Shaping a minibinder against the bacterial ribonuclease P protein

How does a small protein hold on to a surface crowded with positive charge? Arginine and lysine side chains are flexible and comfortable in water, so a partner must repay them for any water it displaces. The site in question mixed such residues with aromatic rings and small polar groups, spread over helices, strands and a loop. It belonged to the protein component of bacterial ribonuclease P, the enzyme that trims precursor tRNAs.

The target sequence was: MPSSASTAGGSRRGRLSRSGDFERVYRHGRSRANRHLVLYVFPRPGEQADGPPRLGLSVPRRVGGAVERNRVKRLLREAFWAASERLRDGQDFVIVARPEAAALAERDGLAGIRGALEQLMVSGVVGESSRAGGESDAA

The starting minibinder, of 92 residues, was: QELDISKEVLQSFLNGTPFRHAFVQRAGDLIRLNMFYYPEEDPGSREEAHKIMDEIDPSDIPGVVEVEGEEDDDGNLFLMLYFESVEALLAN

Predicted complex (target, then binder):
């Protein structure tokens, strides 16, 4: 069943699936972090800038066992796409979970994960549509 | 940002593993070696690549202070080794 939530004006739900695209985000993207997450954003250049936002998730083994990691991945995916109105076409995203994300997910569920992600999305890496990504402290 | 590390040094970290792509970048005060495994390039090594990520520990590698292992939805693996300095990385 197609999802109308991911089709608004080229804001279809995309997935990082090509090896070069995944590496490019880590190599050249901007990032912001908080206690729980790291968010990378890479604006695609040229002709690729018209495609939908694409998401890659990374939940390292230090976050927990398989059950905990799968829960964090599911919550991150849901939280990210729930914020789709803040996303612009032509951007690739990677969300990296830090170990503290598992405790946040257990304690506060989707609401906790969504709050942590939204902090990073409004703090200038993703930005509102009026300004291309604010300066970020990737370090 | 990305550091100019010779291909020979990068290859020395990749040798003996299924990881085929690497680069080094500054990550705050640390130096991060990024290594990638793509199952589309080598589907037969998937279990070995996962085993490496499962078993790797900072104490096993001279100069490494932190290790992160990541997997995306397509099974691409991203192994990150954090070093105190470029000199520590090159000492391997």
């Amino acid at each position: 069943m197609p999802s109308s939530a991911s089709t608004a004006g080229g804001s279809r739900r995309g997935r990082l699936s090509r090896s070069g695209d995944f590496e490019r985000v880590y190599r050249h993207g901007r990032s912001r972090a908080n206690r729980h997450l790291v968010l990378y954003v890479f604006p695609r250049p040229g002709e690729q800038a018209d495609g939908p936002p694409r998401l890659g998730l990374s939940v390292p083994r230090r976050v927990g066992g398989a059950v905990e990691r799968n829960r964090v991945k599911r919550l991150l995916r849901e939280a990210f796409w729930a914020a789709s109105e803040r996303l612009r076409d032509g951007q690739d995203f990677v969300i990296v979970a830090r170990p503290e994300a598992a405790a946040l997910a257990e304690r506060d569920g989707l609401a906790g994960i969504r709050g942590a992600l939204e902090q990073l999305m409004v703090s200038g890496v993703v930005g509102e549509s009026s300004r291309a990504g604010g300066e970020s402290d990737a370090a | 940002q990305e550091l100019d590390i010779s291909k020979e040094v990068l290859q020395s970290f990749l040798n003996g593993t299924p990881f085929r792509h690497a680069f080094v970048q500054r990550a705050g005060d640390l130096i991060r070696l990024n290594m990638f495994y793509y199952p589309e390039e080598d589907p037969g090594s998937r279990e070995e690549a996962h085993k490496i990520m499962d078993e790797i520990d900072p104490s096993d590698i001279p100069g490494v202070v932190e290790v992160e292992g990541e997997e995306d939805d397509d099974g691409n693996l991203f192994l990150m080794l954090y070093f105190e300095s470029v000199e520590a990385l090159l000492a391997n």

All structures and binding effects here were computed, and none was measured. At each step, a script made one or more substitutions in the best design so far, the incumbent, and the variant was ranked against it.

1. The first substitution was H50L, in the binder's second helix. The starting design had no reliable placement on the target, so H50 had no contacts to describe. According to the prediction, the H50L variant bound better than the start, and it became the incumbent. L50 rested against target R61, probably because leucine suited the hydrocarbon stretch of that arginine better than a polar histidine did.

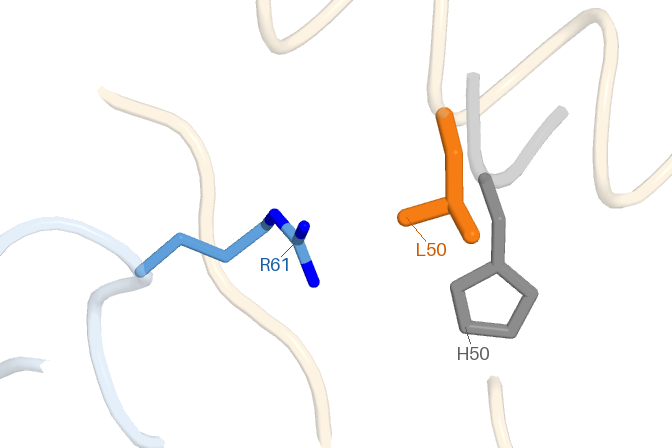
H50L beside target R61, with the old side chain in gray, the new one in orange and the target in blue. Throughout, dashed lines are the polar contacts of just the one model drawn; the description keeps to bonds found in a majority of the models.

2. Next came F78I, in the binder's fourth strand, where the phenylalanine lay against target F22, Y26 and S58. Our model suggested that F78I had little effect on recognition of the target, and the incumbent stayed. Isoleucine still reached F22 and Y26 but not S58, and binder F23 lost its contact with target E23. An aromatic ring was apparently dispensable at position 78.

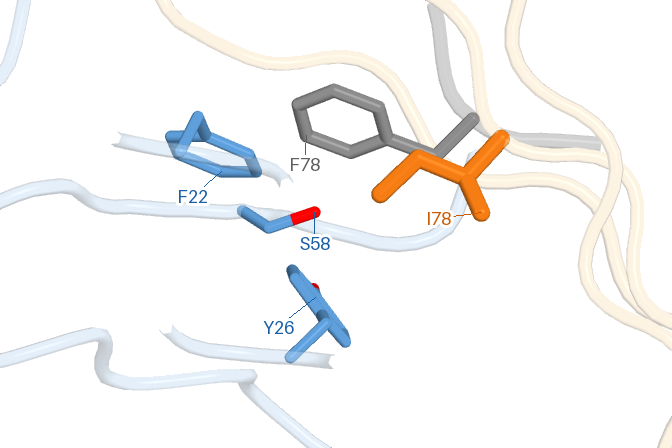
F78I with target F22, Y26 and S58.

3. Q25Y replaced a glutamine in the binder's first strand that hydrogen-bonded to the backbone of target Y26. In the presence of Q25Y, modelled binding appeared diminished, and the variant was set aside. It could no longer be placed with confidence. The loss of the amide's hydrogen bond, the bulk of the new ring, or both may have been responsible.

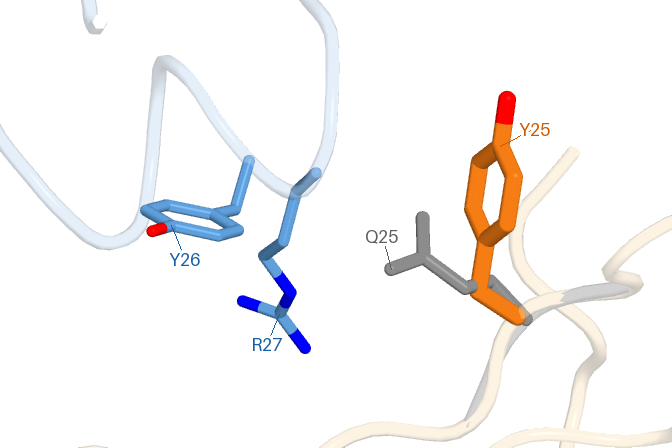
Q25Y, laid onto the earlier design's pose, with target Y26 and R27.

4. E2D+G69T changed two places at once. Binder E2, in a loop, formed a salt bridge with target R27, while G69, in the binder's third strand, shared a backbone hydrogen bond with target R61. The computed effect was unfavorable for binding, and neither substitution was kept. D2 preserved the salt bridge, but T69 lost the backbone bond and only grazed target P60 and R61. Binder M53 also parted from target R61, and binder F78 from target S58. A branched threonine may have disturbed the close approach that glycine allowed, although the step did not isolate it.

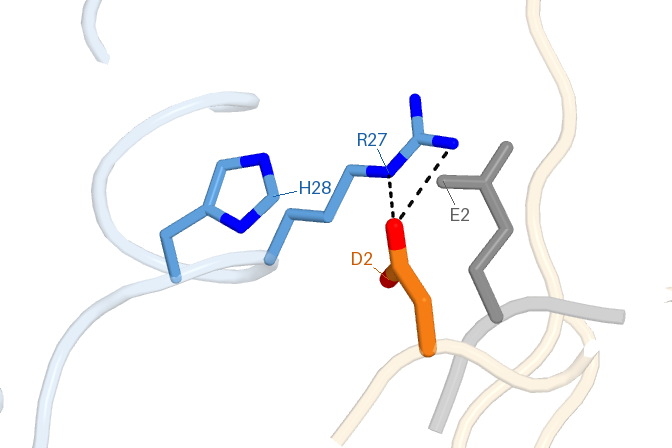
E2D with target R27 and H28.

5. F78R returned to the binder phenylalanine that touched target F22, Y26 and S58. The predicted affinity conferred by F78R roughly equalled that of the incumbent, which remained in place. Arginine touched only Y26. Hydrogen bonds from binder Q25 and E70 to target Y26 disappeared, as did that from binder R32 to target Y40. The contacts did not explain why these losses cost so little.

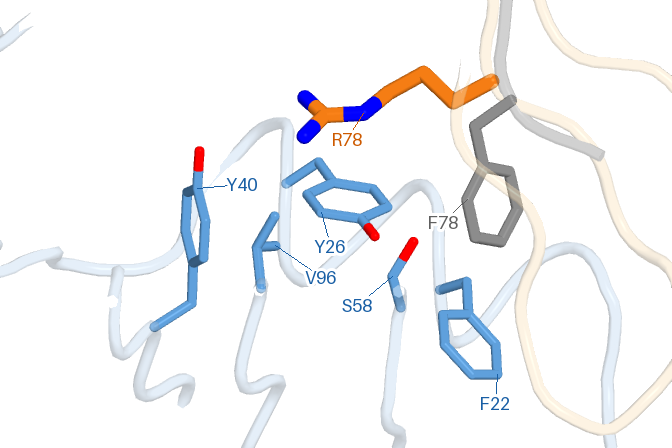
F78R with target F22, Y26, Y40, S58 and V96.

6. Y38L altered a binder loop tyrosine that leaned on target S19 and hydrogen-bonded to its backbone. The prediction was a large regression from the incumbent, and the tyrosine stayed. No dependable bound arrangement emerged. Leucine, shorter and branched, plausibly could not stand in for the broad, flat ring, and its side chain offered no hydrogen bond either.

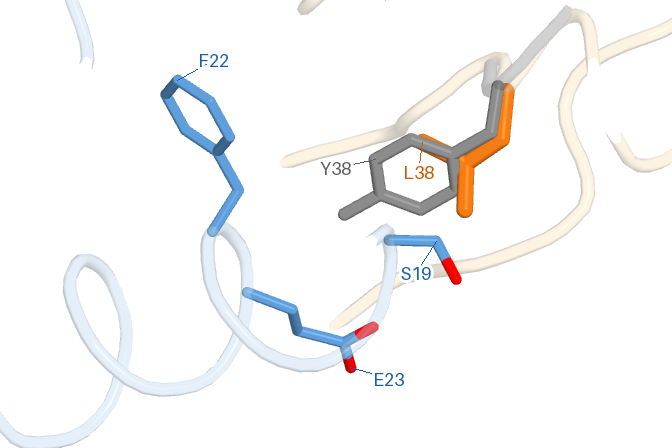
Y38L, laid onto the earlier design's pose, with target S19, F22 and E23.

7. E71K changed a glutamate in the binder's third strand. E71 paired its backbone with that of target V59 and formed salt bridges with target R61 and R69. According to the prediction, the E71K variant bound far worse than the incumbent, and it was dropped. Its position on the target became uncertain. Reversing the charge probably turned attraction to those arginines into repulsion, just where the backbones met.

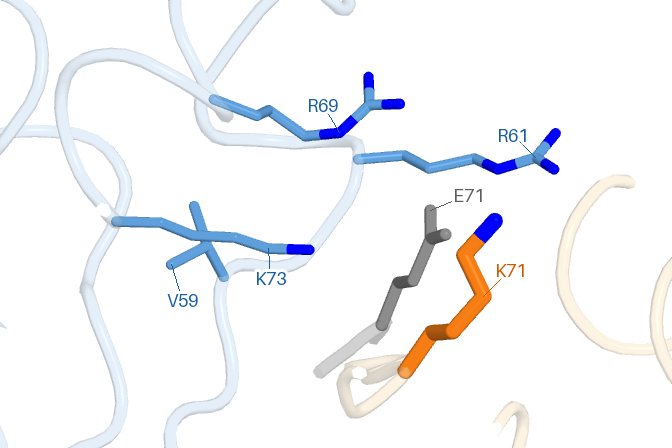
E71K with target V59, R61, R69 and K73.

8. E41H concerned a binder loop glutamate that only brushed target S19. Our model suggested that E41H hindered recognition of the target, so the glutamate was retained. The variant had no trustworthy placement, and so faint an original contact hardly explained the result. One possibility was that the negative charge had helped at a distance, by attracting the basic target.

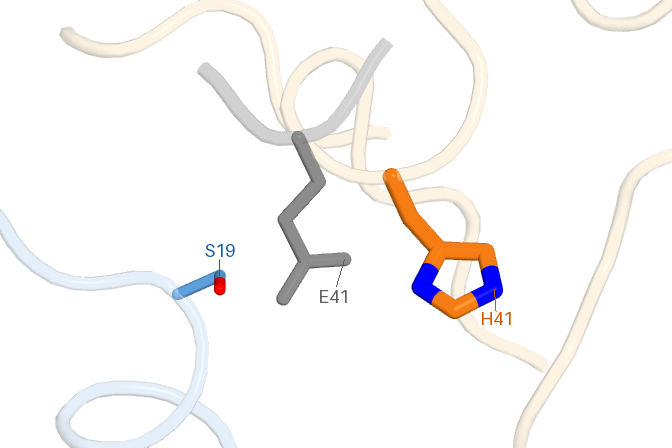
E41H with target S19.

9. D73L put leucine in place of a binder loop aspartate that formed a salt bridge with target R77. In the presence of D73L, computed binding appeared greatly diminished, and the incumbent stood. The complex was too uncertain for new contacts to be read. Although similar to aspartate in shape, leucine carried no charge and presumably left that arginine without a partner.

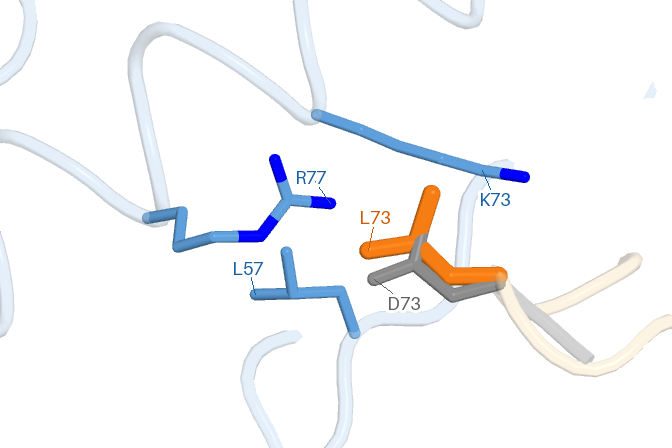
D73L, laid onto the earlier design's pose, with target L57, K73 and R77.

10. E41D+E68D shortened two binder glutamates by one carbon each. E41 had skimmed target S19, whereas E68, in the third strand, lay against target P60 and R62 and formed a salt bridge with the latter. The predicted effect was strongly unfavorable for binding, and the pair was discarded. The variant found no convincing position on the target. Since the charge was unchanged, reach or backbone preference probably mattered. E68 had more contact to lose, but neither substitution could be blamed alone.

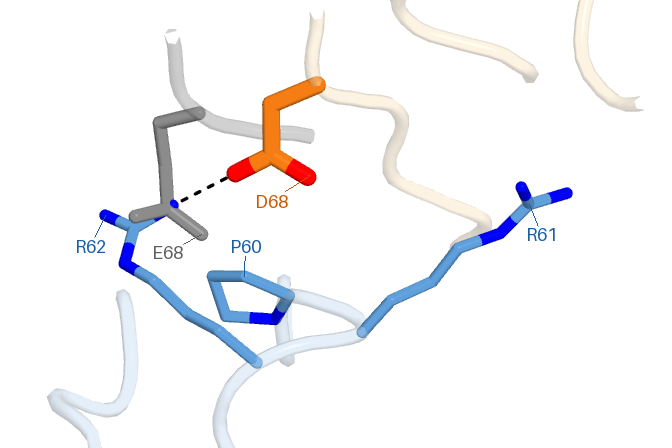
E68D with target P60, R61 and R62.

11. Y38H revisited the binder tyrosine that rested on target S19 and bonded to its backbone. The expected affinity conferred by Y38H trailed far behind that of the incumbent, and it was not carried forward. Again the placement was unreliable. Histidine's smaller, more polar ring seemed no better a replacement than leucine, which pointed to a need for a larger, more hydrophobic aromatic face.

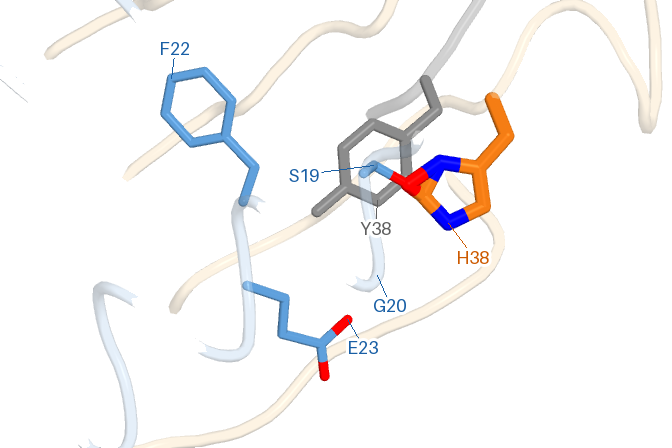
Y38H with target S19, G20, F22 and E23.

12. E71N placed a neutral amide where the binder's glutamate had bridged target R61 and R69 and paired with the backbone of target V59. In the computed ranking, this was a regression from the incumbent, so E71 remained. No new contacts could be assigned with confidence. The penalty was milder than with lysine, consistent with asparagine removing an attraction without adding a repulsion.

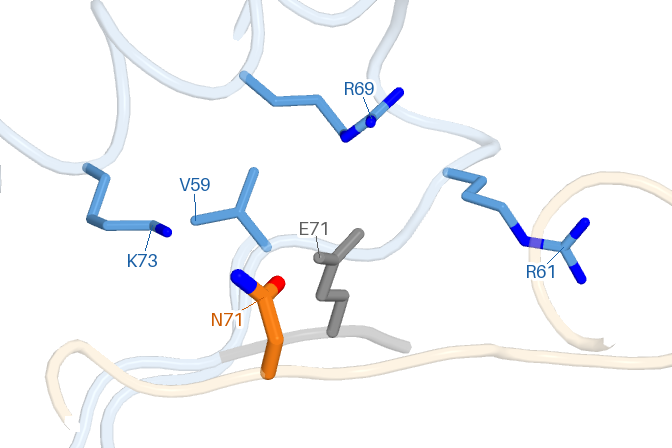
E71N with target V59, R61, R69 and K73.

13. D72E lengthened an aspartate in the binder's third strand that sat against target F22. According to the prediction, the D72E variant bound about as well as the incumbent, which was kept. E72 still touched F22 and added a hydrogen bond to target Y26. Binder D73 gained contact with target F22 and a bond to the backbone of target L57, and binder Y38 reached target G20. However, binder Q25, R32 and Y38 lost their hydrogen bonds to target Y26, Y40 and S19, respectively. The gains and losses may have cancelled.

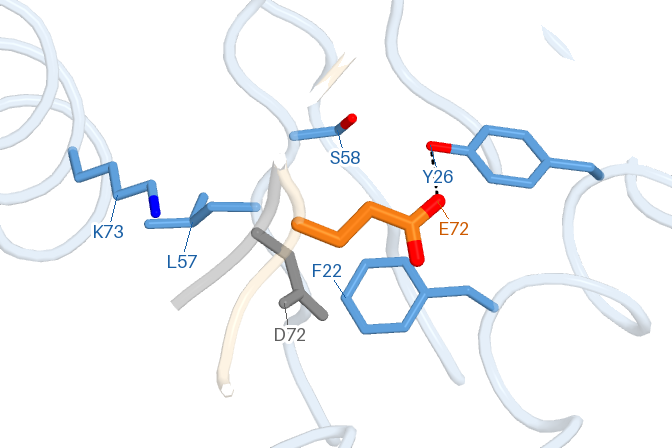
D72E with target F22, Y26, L57, S58 and K73.

14. Y38F+D74L made two binder loop residues less polar. Y38 had touched target S19 and bonded to its backbone, and D74 had formed a salt bridge with target R15. Our model suggested that Y38F+D74L greatly enhanced recognition of the target, and this variant became the incumbent. F38 still rested on S19, without the hydrogen bond, while L74 exchanged the salt bridge for a seat against target S17, R18 and F22. Nearby, binder D73 gained hydrogen bonding to the backbone of target L57, and binder D72 reached target S58. Binder R32, F78 and M80 lost contacts with target Y40, S58 and Y26, respectively. Leucine may have covered nonpolar surface and settled the adjacent backbone, but the credit belonged to the pair. In this setting, at least, position 38 could do without its hydroxyl.

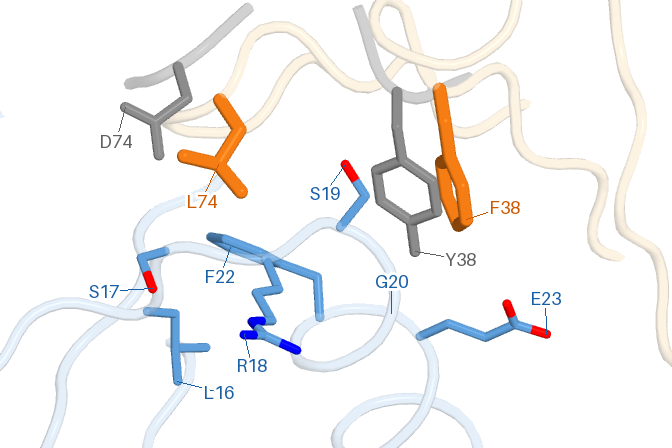
Y38F+D74L with target L16, S17, R18, S19, G20, F22 and E23.

15. F78R was then made in the new incumbent, where binder F78 touched only target Y26. In the presence of F78R, predicted binding appeared enhanced, and the substitution was carried forward. R78 also lay against Y26, and the backbone of binder E71 gained a hydrogen bond to target S58. Arginine can interact favorably with an aromatic face, and this time phenylalanine had no contact with target F22 or S58 to give up. That might explain why the same substitution had been neutral in step 5.

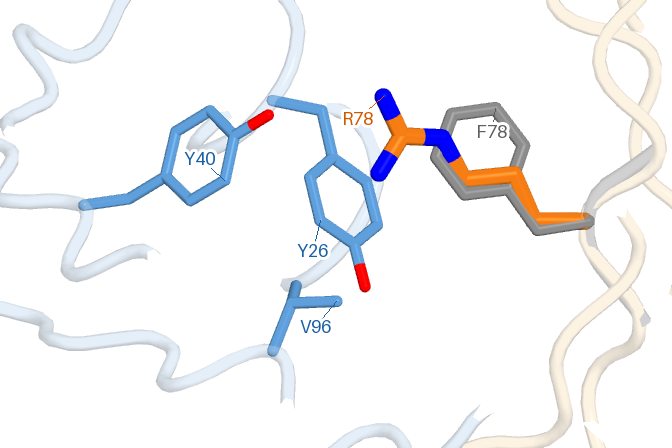
F78R with target Y26, Y40 and V96.

16. R78V exchanged that binder arginine, resting on target Y26, for valine. The modelled effect was unfavorable for binding, and arginine stayed. V78 made no lasting contact with the target, and the bond between binder E71 and target S58 vanished, although binder E70 now touched target P60 and binder M80 touched target Y26. Valine was probably too short to reach the ring that phenylalanine, isoleucine and arginine had all contacted.

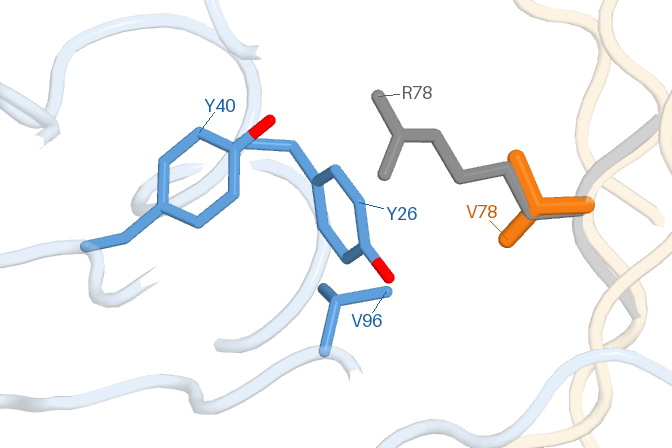
R78V with target Y26, Y40 and V96.

17. D72M replaced the binder aspartate that lay against target F22 and S58 and whose backbone hydrogen-bonded to target K73. The predicted affinity conferred by D72M fell far short of the incumbent's, and it was rejected. Methionine touched target F22, Y26 and S58, but the bond to K73 was gone. Binder E41 and E70 gained contacts with target S19 and P60, while binder M53, E71 and L74 lost theirs with target R61, S58 and R18, respectively. Since glutamate had been tolerated, albeit in an earlier incumbent, losing the charge seemed a likelier cause than adding length.

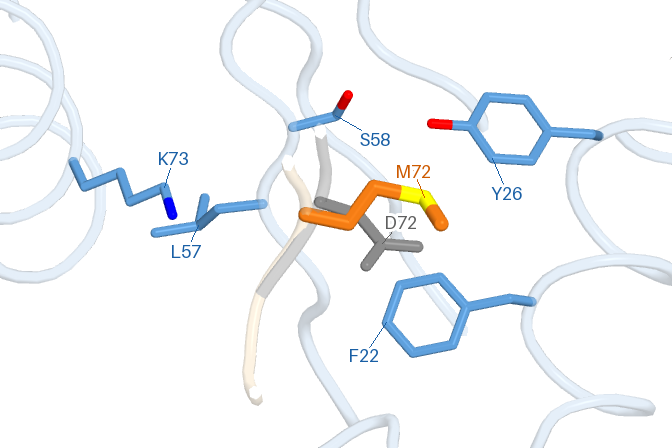
D72M with target F22, Y26, L57, S58 and K73.

The best design overall was the incumbent from step 15, carrying Y38F+H50L+D74L+F78R. It ranked far above the start, and its interface was predicted with confidence.

Its sequence was: QELDISKEVLQSFLNGTPFRHAFVQRAGDLIRLNMFYFPEEDPGSREEALKIMDEIDPSDIPGVVEVEGEEDDLGNLRLMLYFESVEALLAN

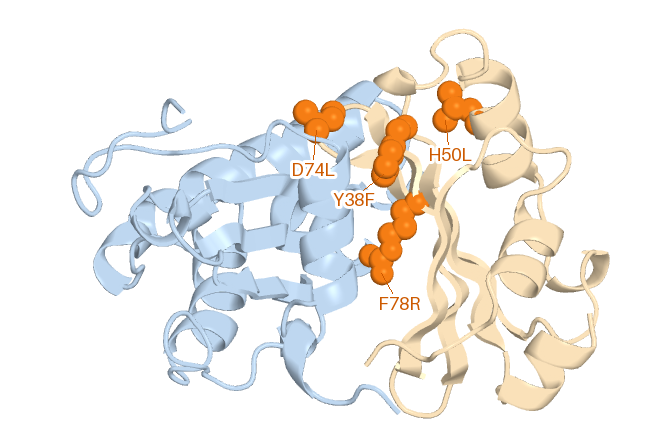
The whole final complex, with the target in pale blue, the binder in pale orange and the side chains that differ from the start as orange spheres.

So what did this target want from a binder? Above all, the predictions favored an acidic strand and loop running along the target's backbone. Binder G69, E71 and D73 paired with the main chain of target R61, V59 and L57, respectively. Around that pairing, binder E68 met target R62, binder E71 met target R61 and R69, and binder D73 met target R77. Binder E70 hydrogen-bonded to target Y26 and S58, and position 72 accepted either acid. Further salt bridges joined binder E2 to target R27 and binder D54 to target R61.

Beside these charges, the predictions favored well-fitted packing: leucine at binder position 50 against target R61 and, tested only together, phenylalanine at 38 against target S19 and leucine at 74 against target F22 and the adjoining loop. Binder position 78 called for enough length to reach target Y26, with arginine preferred in the final setting. Binder F23 and F36 also covered that tyrosine, though neither was varied.

The predictions argued against removing the negative charge at binder positions 41, 71, 72 or 73, and especially against reversing it at 71. They also disfavored leucine or histidine at 38, tyrosine at 25, valine at 78, and the pairs E2D+G69T and E41D+E68D. Hydrophobic side chains were favored where they flanked the acidic run from 70 to 73, and disfavored wherever they were tried within it.